Side-chain changes in a minibinder against Trypanosoma brucei eS12

The target was eS12, a protein of the small ribosomal subunit of Trypanosoma brucei brucei. The site was a mostly helical surface, with a leucine-rich patch bordered by acidic and basic side chains.

Target sequence: AEETSLVADKVPEPAVIDAVADAMPDSLEDALRIVLMKARETNGLICGLSEVTRALDRRTAHLCVLADDCEDEEYKKLVTALAKQNNIDLVSMDEREKLAQWAGLTRMAADGSVRKTLKCSCLAVRDFGERTKALDYLLSQLQ

Starting minibinder, 87 residues: QNFILTENSEDYAKAMRQIIEERKEDETPDQAFMKMYKAGKSFYKKMKSKKKRDRLFEITEFYLKKIFPDEEEFEDQARIQRKVLEN

Modelled complex:
């Protein structure tokens, strides 16, 4: 044969490259959704004001998420101030219901309708779980 | 019927007591914490001496213990209330 060391030389690199290919998120919101879902898989989410404020104060949280549609402006000011004081990144998002769905705080009836949504205007992430391009993107966008 | 907000420590203690005594069975500790924070912020803004503010914090801690009876959690929540009121 014309010898073809043809084979071995060319193949391995493509598989390695594909194994690293983590999809870039489509938007900041998409990145946040993926990050929260990954954190949830490792029980890395903290929900509720008293738990979130403890995590911010102890600096065990790496990220804080606050819903802009919370009507209580003092609530939002309190969370924002604590995150800033402790140098923890804060992301705002528009809807509490969307946040609750991503955090797994929604209970569904057998017919697929929403039976109960636990009210949660803020979350904290203490463990991101798997590192992803979504996480890298999200963190690169925060100030 | 108009109320004049007061800087009196006795009025603050009454406000804190009412928040605790009027808690419904379904009121969460988070909701009680926010009520205390809002009242504390109002009184702290008006009570400018160190002596009055120290007394305000003593009263705040006494009633926070009733919301968060676990010692470790209480200590965290008391520290948090002080931090956020001083801002």
């Amino acid at each position: 044969a014309e010898e073809t060391s043809l084979v071995a030389d060319k193949v391995p690199e493509p598989a390695v490259i594909d194994a690293v290919a983590d999809a870039m998120p489509d938007s900041l919101e998409d990145a946040l959704r993926i990050v929260l879902m990954k954190a949830r898989e490792t029980n890395g989410l903290i929900c509720g004001l008293s738990e979130v404020t403890r995590a911010l104060d102890r600096r065990t949280a790496h990220l804080c998420v606050l819903a802009d549609d919370c009507e209580d402006e003092e609530y939002k000011k309190l969370v924002t101030a604590l995150a800033k004081q402790n140098n923890i990144d804060l992301v705002s998002m528009d809807e509490r219901e969307k946040l609750a769905q991503w955090a797994g705080l929604t209970r569904m009836a057998a017919d697929g309708s929403v039976r109960k949504t636990l009210k949660c205007s803020c979350l904290a992430v203490r463990d991101f779980g798997e590192r992803t391009k979504a996480l890298d993107y999200l963190l690169s966008q925060l100030q | 019927q108009n109320f004049i907000l007061t800087e009196n420590s006795e009025d603050y203690a009454k406000a804190m007591r009412q928040i605790i005594e009027e808690r419904k069975e379904d009121e969460t500790p988070d909701q009680a914490f926010m009520k205390m924070y809002k009242a504390g912020k109002s009184f702290y803004k008006k009570m400018k001496s160190k002596k009055k503010r120290d007394r305000l914090f003593e009263i705040t801690e006494f009633y926070l213990k009733k919301i968060f009876p676990d010692e470790e959690e209480f200590e965290d929540q008391a520290r948090i209330q002080r931090k956020v009121l001083e801002n």

Nothing was measured in the lab; every structure and outcome was a computed prediction.

The binder faced the target with helices 2 and 4. Helix 2 ran from target L49 and S50 toward D72, E74 and L78, while helix 4 lay along target T53, R54, D57 and R58. Each variant was built on and compared with the parent sequence, meaning the best design up to that point.

1. The R79->Y variant was predicted to leave the binder far less able to bind the target. On helix 4, R79 had formed a salt bridge with target D57, despite sitting near the positive target R58. Tyrosine cannot supply that charge, which may explain the loss, but the variant could not be placed reliably enough to read its contacts.

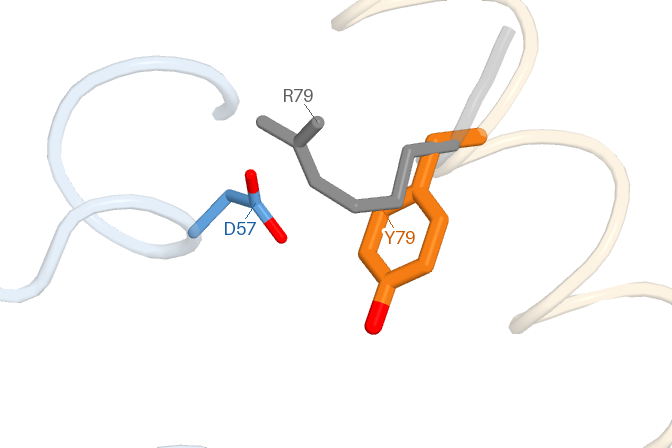
R79->Y beside target D57, with the old side chain in gray, the new one in orange and target residues in blue. In every panel, a dashed line is a polar contact in that particular model; the text goes by what most predictions agree on, which may be fewer bonds.

2. Per the model, V84->F probably lowered affinity for the target. Near the end of helix 4, valine had rested against target L78. Phenylalanine reached target A81 and L82 as well, and binder K83 picked up target Q85, but binder I80 lost touch with target R54. The ring may have nudged the helix out of position, so touching more of the target did not amount to a better fit.

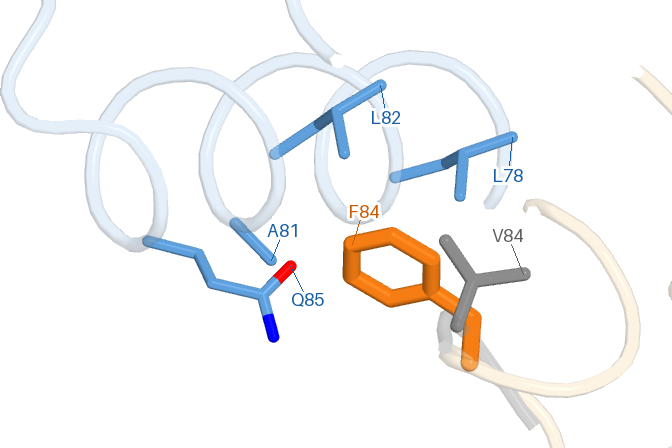
V84->F with target L78, A81, L82 and Q85.

3. When F68->T was introduced, the modelled complex was about as tight as before. This loop residue gave up its contact with target S50, and the binder also lost the hydrogen bond from D30 to the target S50 side chain and the salt bridge from E72 to target R58. New contacts from binder I80 to target L82 and binder K83 to target N86 may have compensated. The change was not kept.

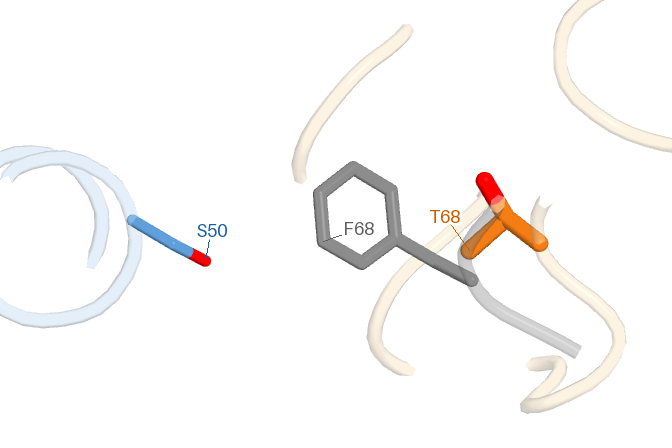
F68->T beside target S50.

4. The K38->N variant was expected to bind far more weakly. On helix 2, lysine had paired with target D72 and leaned against target E74. The shorter, neutral asparagine kept only the E74 contact, while binder F68 and Q77 lost interactions with target S50. A long, positive side chain seemed to suit this acidic edge of the site.

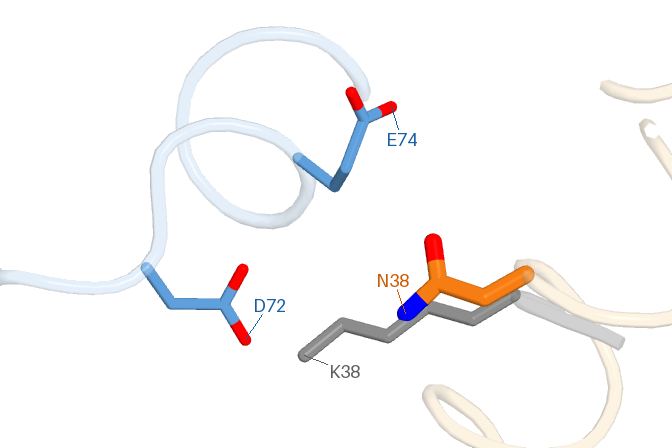
K38->N with target D72 and E74.

5. According to the model, D30->T probably cut affinity sharply. Early in helix 2, aspartate had hydrogen-bonded to the backbone of target L49 and S50 and to the serine side chain. A carboxylate is well suited to accepting bonds from backbone amides, and threonine's lone hydroxyl was presumably a poor substitute. No dependable binding arrangement emerged.

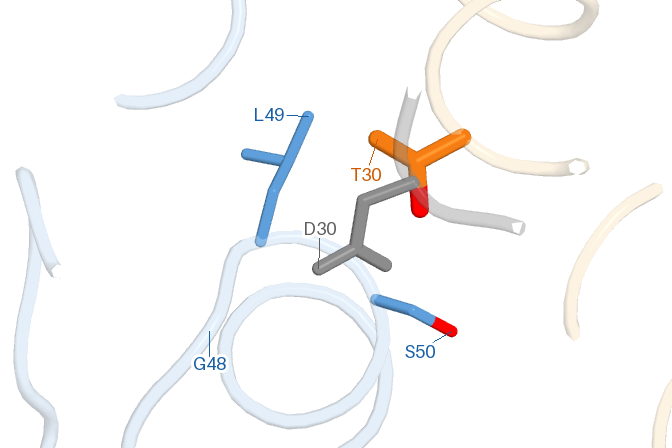
D30->T with target G48, L49 and S50.

6. With Y37->F, the predicted complex was tighter, and this variant became the parent sequence. Either ring on helix 2 lay against target L78, so the differences appeared elsewhere: binder F33 met target L49, binder I80 met target L82, and binder Q77 hydrogen-bonded to target T53. Removing the hydroxyl may have let this particular sequence settle better onto the leucine patch.

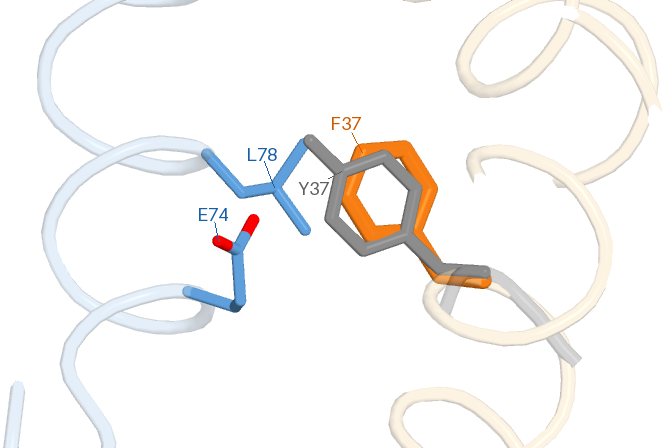
Y37->F with target E74 and L78.

7. The K83->A variant was predicted to leave the binder slightly better able to bind, and it was carried forward. On helix 4, lysine had made a salt bridge with target D57 and a hydrogen bond with target N86. Alanine gave those up, but its backbone bonded to target Q85, and binder V84 reached target L82. A smaller residue may have allowed the end of the helix to approach more closely.

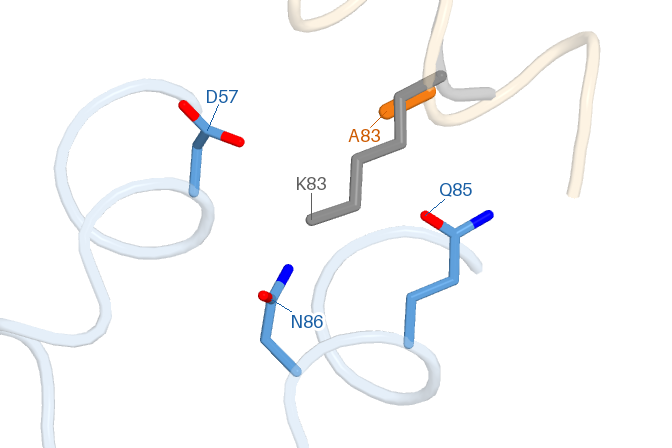
K83->A with target D57, Q85 and N86.

8. Per the model, D30->L/M34->K/E72->Y/D76->W probably lowered affinity a great deal. On helix 2, the changes removed the D30 hydrogen bonds and put a charge where M34 had nestled among target L49, E74 and Y75. On helix 4, they removed the salt bridges from E72 to target R58 and from D76 to target R54 and R58. The resulting complex was too uncertain to interpret, and no single change could be blamed.

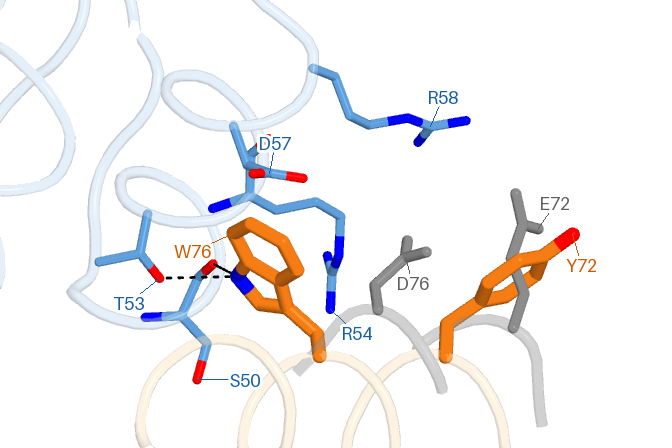
D76->W and E72->Y with target S50, T53, R54, D57 and R58.

9. When F68->Y was introduced, predicted binding was essentially no different. Tyrosine preserved the loop's contact with target S50. Around that serine, binder E73 gained a hydrogen bond, while binder D30 lost its bond to the side chain and binder Q77 lost a close contact. The exchange appeared roughly even, and the parent sequence stayed as it was.

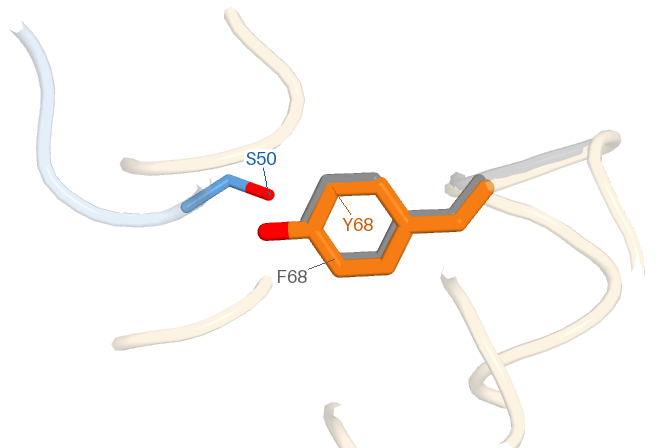
F68->Y beside target S50.

10. The E25->P/F68->Y/Q77->M/N87->Q variant was expected to bind slightly better, and it became the parent sequence. On helix 4, Q77 had hydrogen-bonded to target T53 and the S50 backbone, whereas methionine lay against target S50 and R54. Binder Y68 still touched target S50, and binder E73 gained a hydrogen bond to it. Loop position 25 made no lasting contact before or after, and position 87 still only grazed target Q85. Methionine fitting along the arginine's hydrocarbon stem was a plausible contributor, but that change was never tested alone.

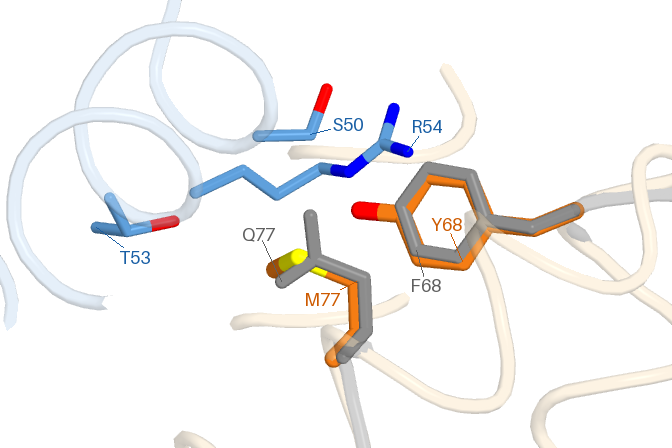
Q77->M and F68->Y with target S50, T53 and R54.

11. By the model's estimate, S9->P probably did not alter affinity. Neither residue at this helix 1 position had a lasting contact with the target, which fit the outcome. Elsewhere, binder Q87 bonded to the backbone of target A81, binder M34 slipped off target L78, and binder D76 came near the like-charged target D57. The proline was not retained.

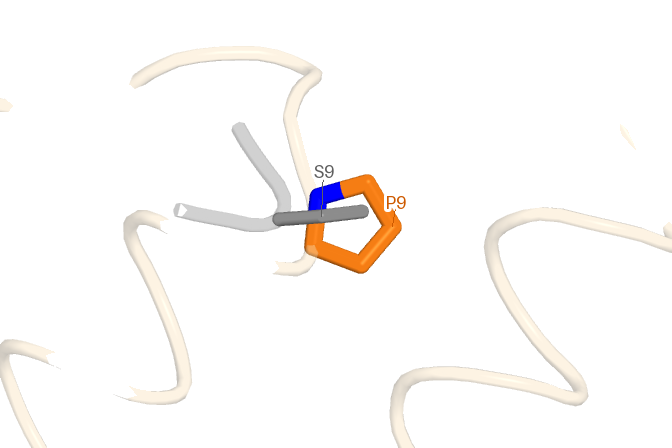
S9->P, with no target residue close enough to be drawn.

12. With A32->L in place, the computed complex was about as tight as that of the parent sequence, which was kept. Although position 32 belonged to helix 2, neither alanine nor leucine engaged the target there. The extra hydrophobic bulk apparently had nothing on the target to cover.

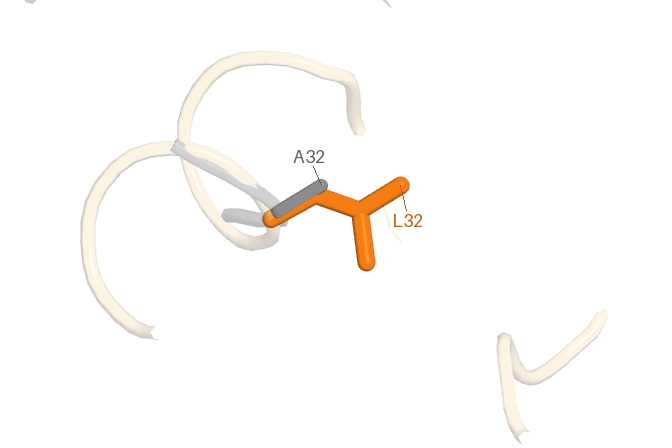
A32->L, with no target residue near enough to show.

13. The D30->T variant, now made in the updated parent sequence, was predicted to leave the binder less able to bind. Threonine touched target L49 and Y75 but made none of aspartate's hydrogen bonds to target L49 and S50, and binder Y68 also lost contact with that serine. The penalty was milder than in variant 5, perhaps because the rest of the interface now held the binder in place better.

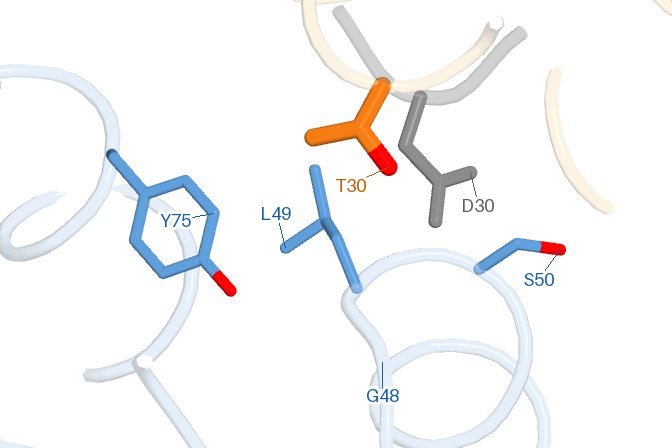
D30->T with target G48, L49, S50 and Y75.

14. Per the model, F37->Y probably left affinity about the same. The restored tyrosine on helix 2 sat against target L78 just as phenylalanine had. The advantage seen in variant 6 therefore seemed to depend on the surrounding sequence, for reasons the contacts did not reveal. The parent sequence kept F37.

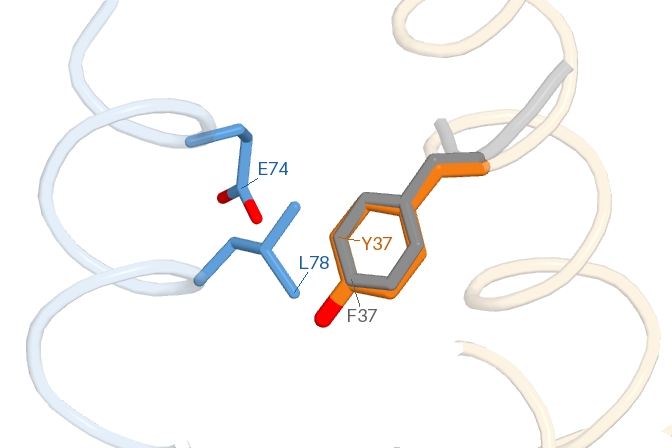
F37->Y with target E74 and L78.

15. When A83->S was introduced, the modelled complex was neither clearly tighter nor weaker. Serine on helix 4 hydrogen-bonded to target Q85, which alanine had done through its backbone. Binder Q87 also bonded to target Q85, while binder D30 sat less snugly against target S50 and binder M34 left target L78. Either small residue seemed acceptable, and alanine stayed.

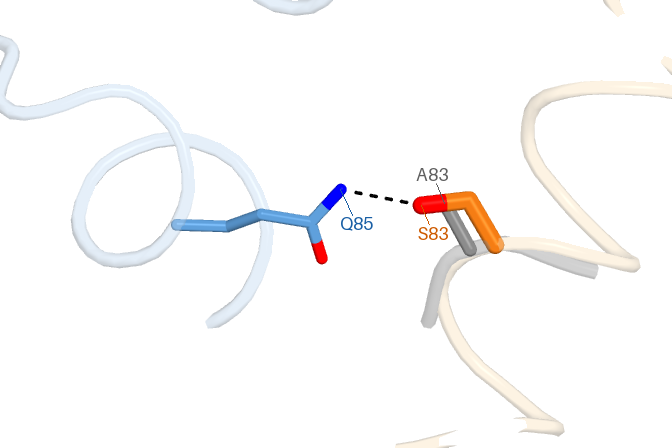
A83->S beside target Q85.

16. The Q87->N variant was expected to be just as able to bind, and it was not adopted. At the binder's C-terminus, asparagine formed a hydrogen bond with target Q85, which glutamine had only brushed. Such a bond at a mobile chain end competes with water and may add little. The result also suggested that N87->Q had not driven the gain in variant 10.

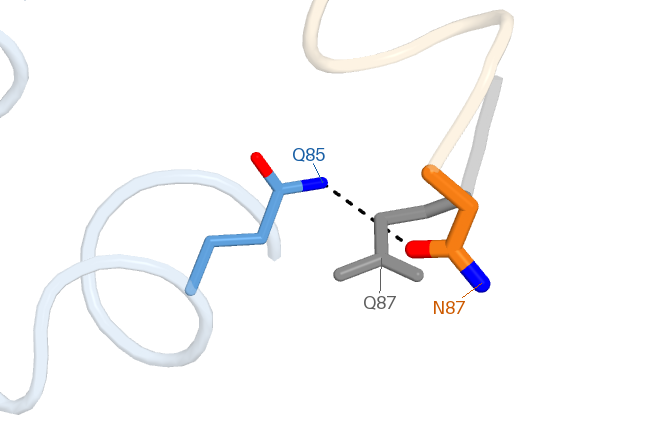
Q87->N beside target Q85.

17. According to the model, D76->V probably lowered affinity severely. On helix 4, aspartate had lain against target R54 and formed salt bridges with target R54 and R58. With valine, the binder had no trustworthy placement on the target. The likely cause was the loss of a negative charge between the arginines, though valine's poor fit to helices may have added to it.

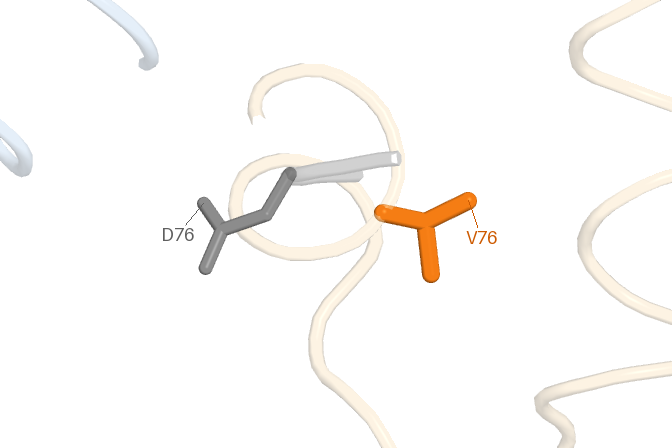
D76->V, with the old binder laid onto the new pose and no target residue close enough to be drawn.

The best design overall was variant 10, which was predicted to bind far better than the start and had a confidently modelled interface. It carried E25->P/Y37->F/F68->Y/Q77->M/K83->A/N87->Q.

Final sequence: QNFILTENSEDYAKAMRQIIEERKPDETPDQAFMKMFKAGKSFYKKMKSKKKRDRLFEITEFYLKKIYPDEEEFEDMARIQRAVLEQ

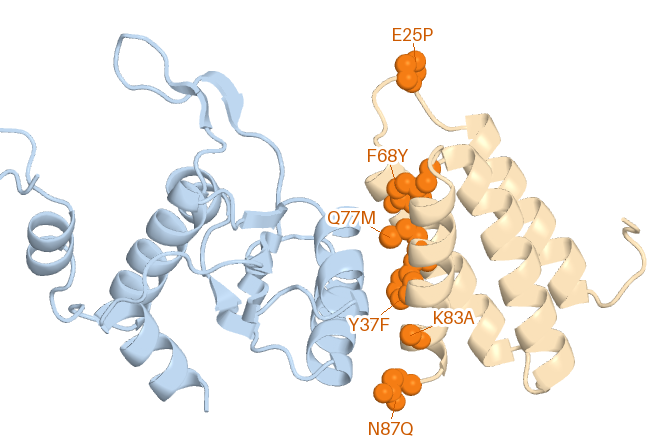
The whole final complex, with the target in pale blue, the binder in pale orange and side chains that differ from the start as orange spheres.

For this target, the predictions favored well-placed charged residues around a modest hydrophobic center. The binder positions that appeared to carry the interface were D30 against the backbone of target L49 and S50, K38 beside target D72, D76 between target R54 and R58, and R79 beside target D57. Every replacement tried at those positions removed the charge and weakened predicted binding.

Between them, binder F33, M34, F37, I80 and V84 covered target L49, L78 and L82. The predictions favored phenylalanine at binder position 37, though tyrosine did as well in the final sequence, and a small residue such as alanine or serine at 83. Methionine at binder position 77 had support only as part of a group, and positions 9, 32, 68 and 87 tolerated what was tried. The changes to avoid, on these predictions, were neutralizing binder positions 30, 38, 76 or 79 and putting a bulky ring in place of the compact valine at 84.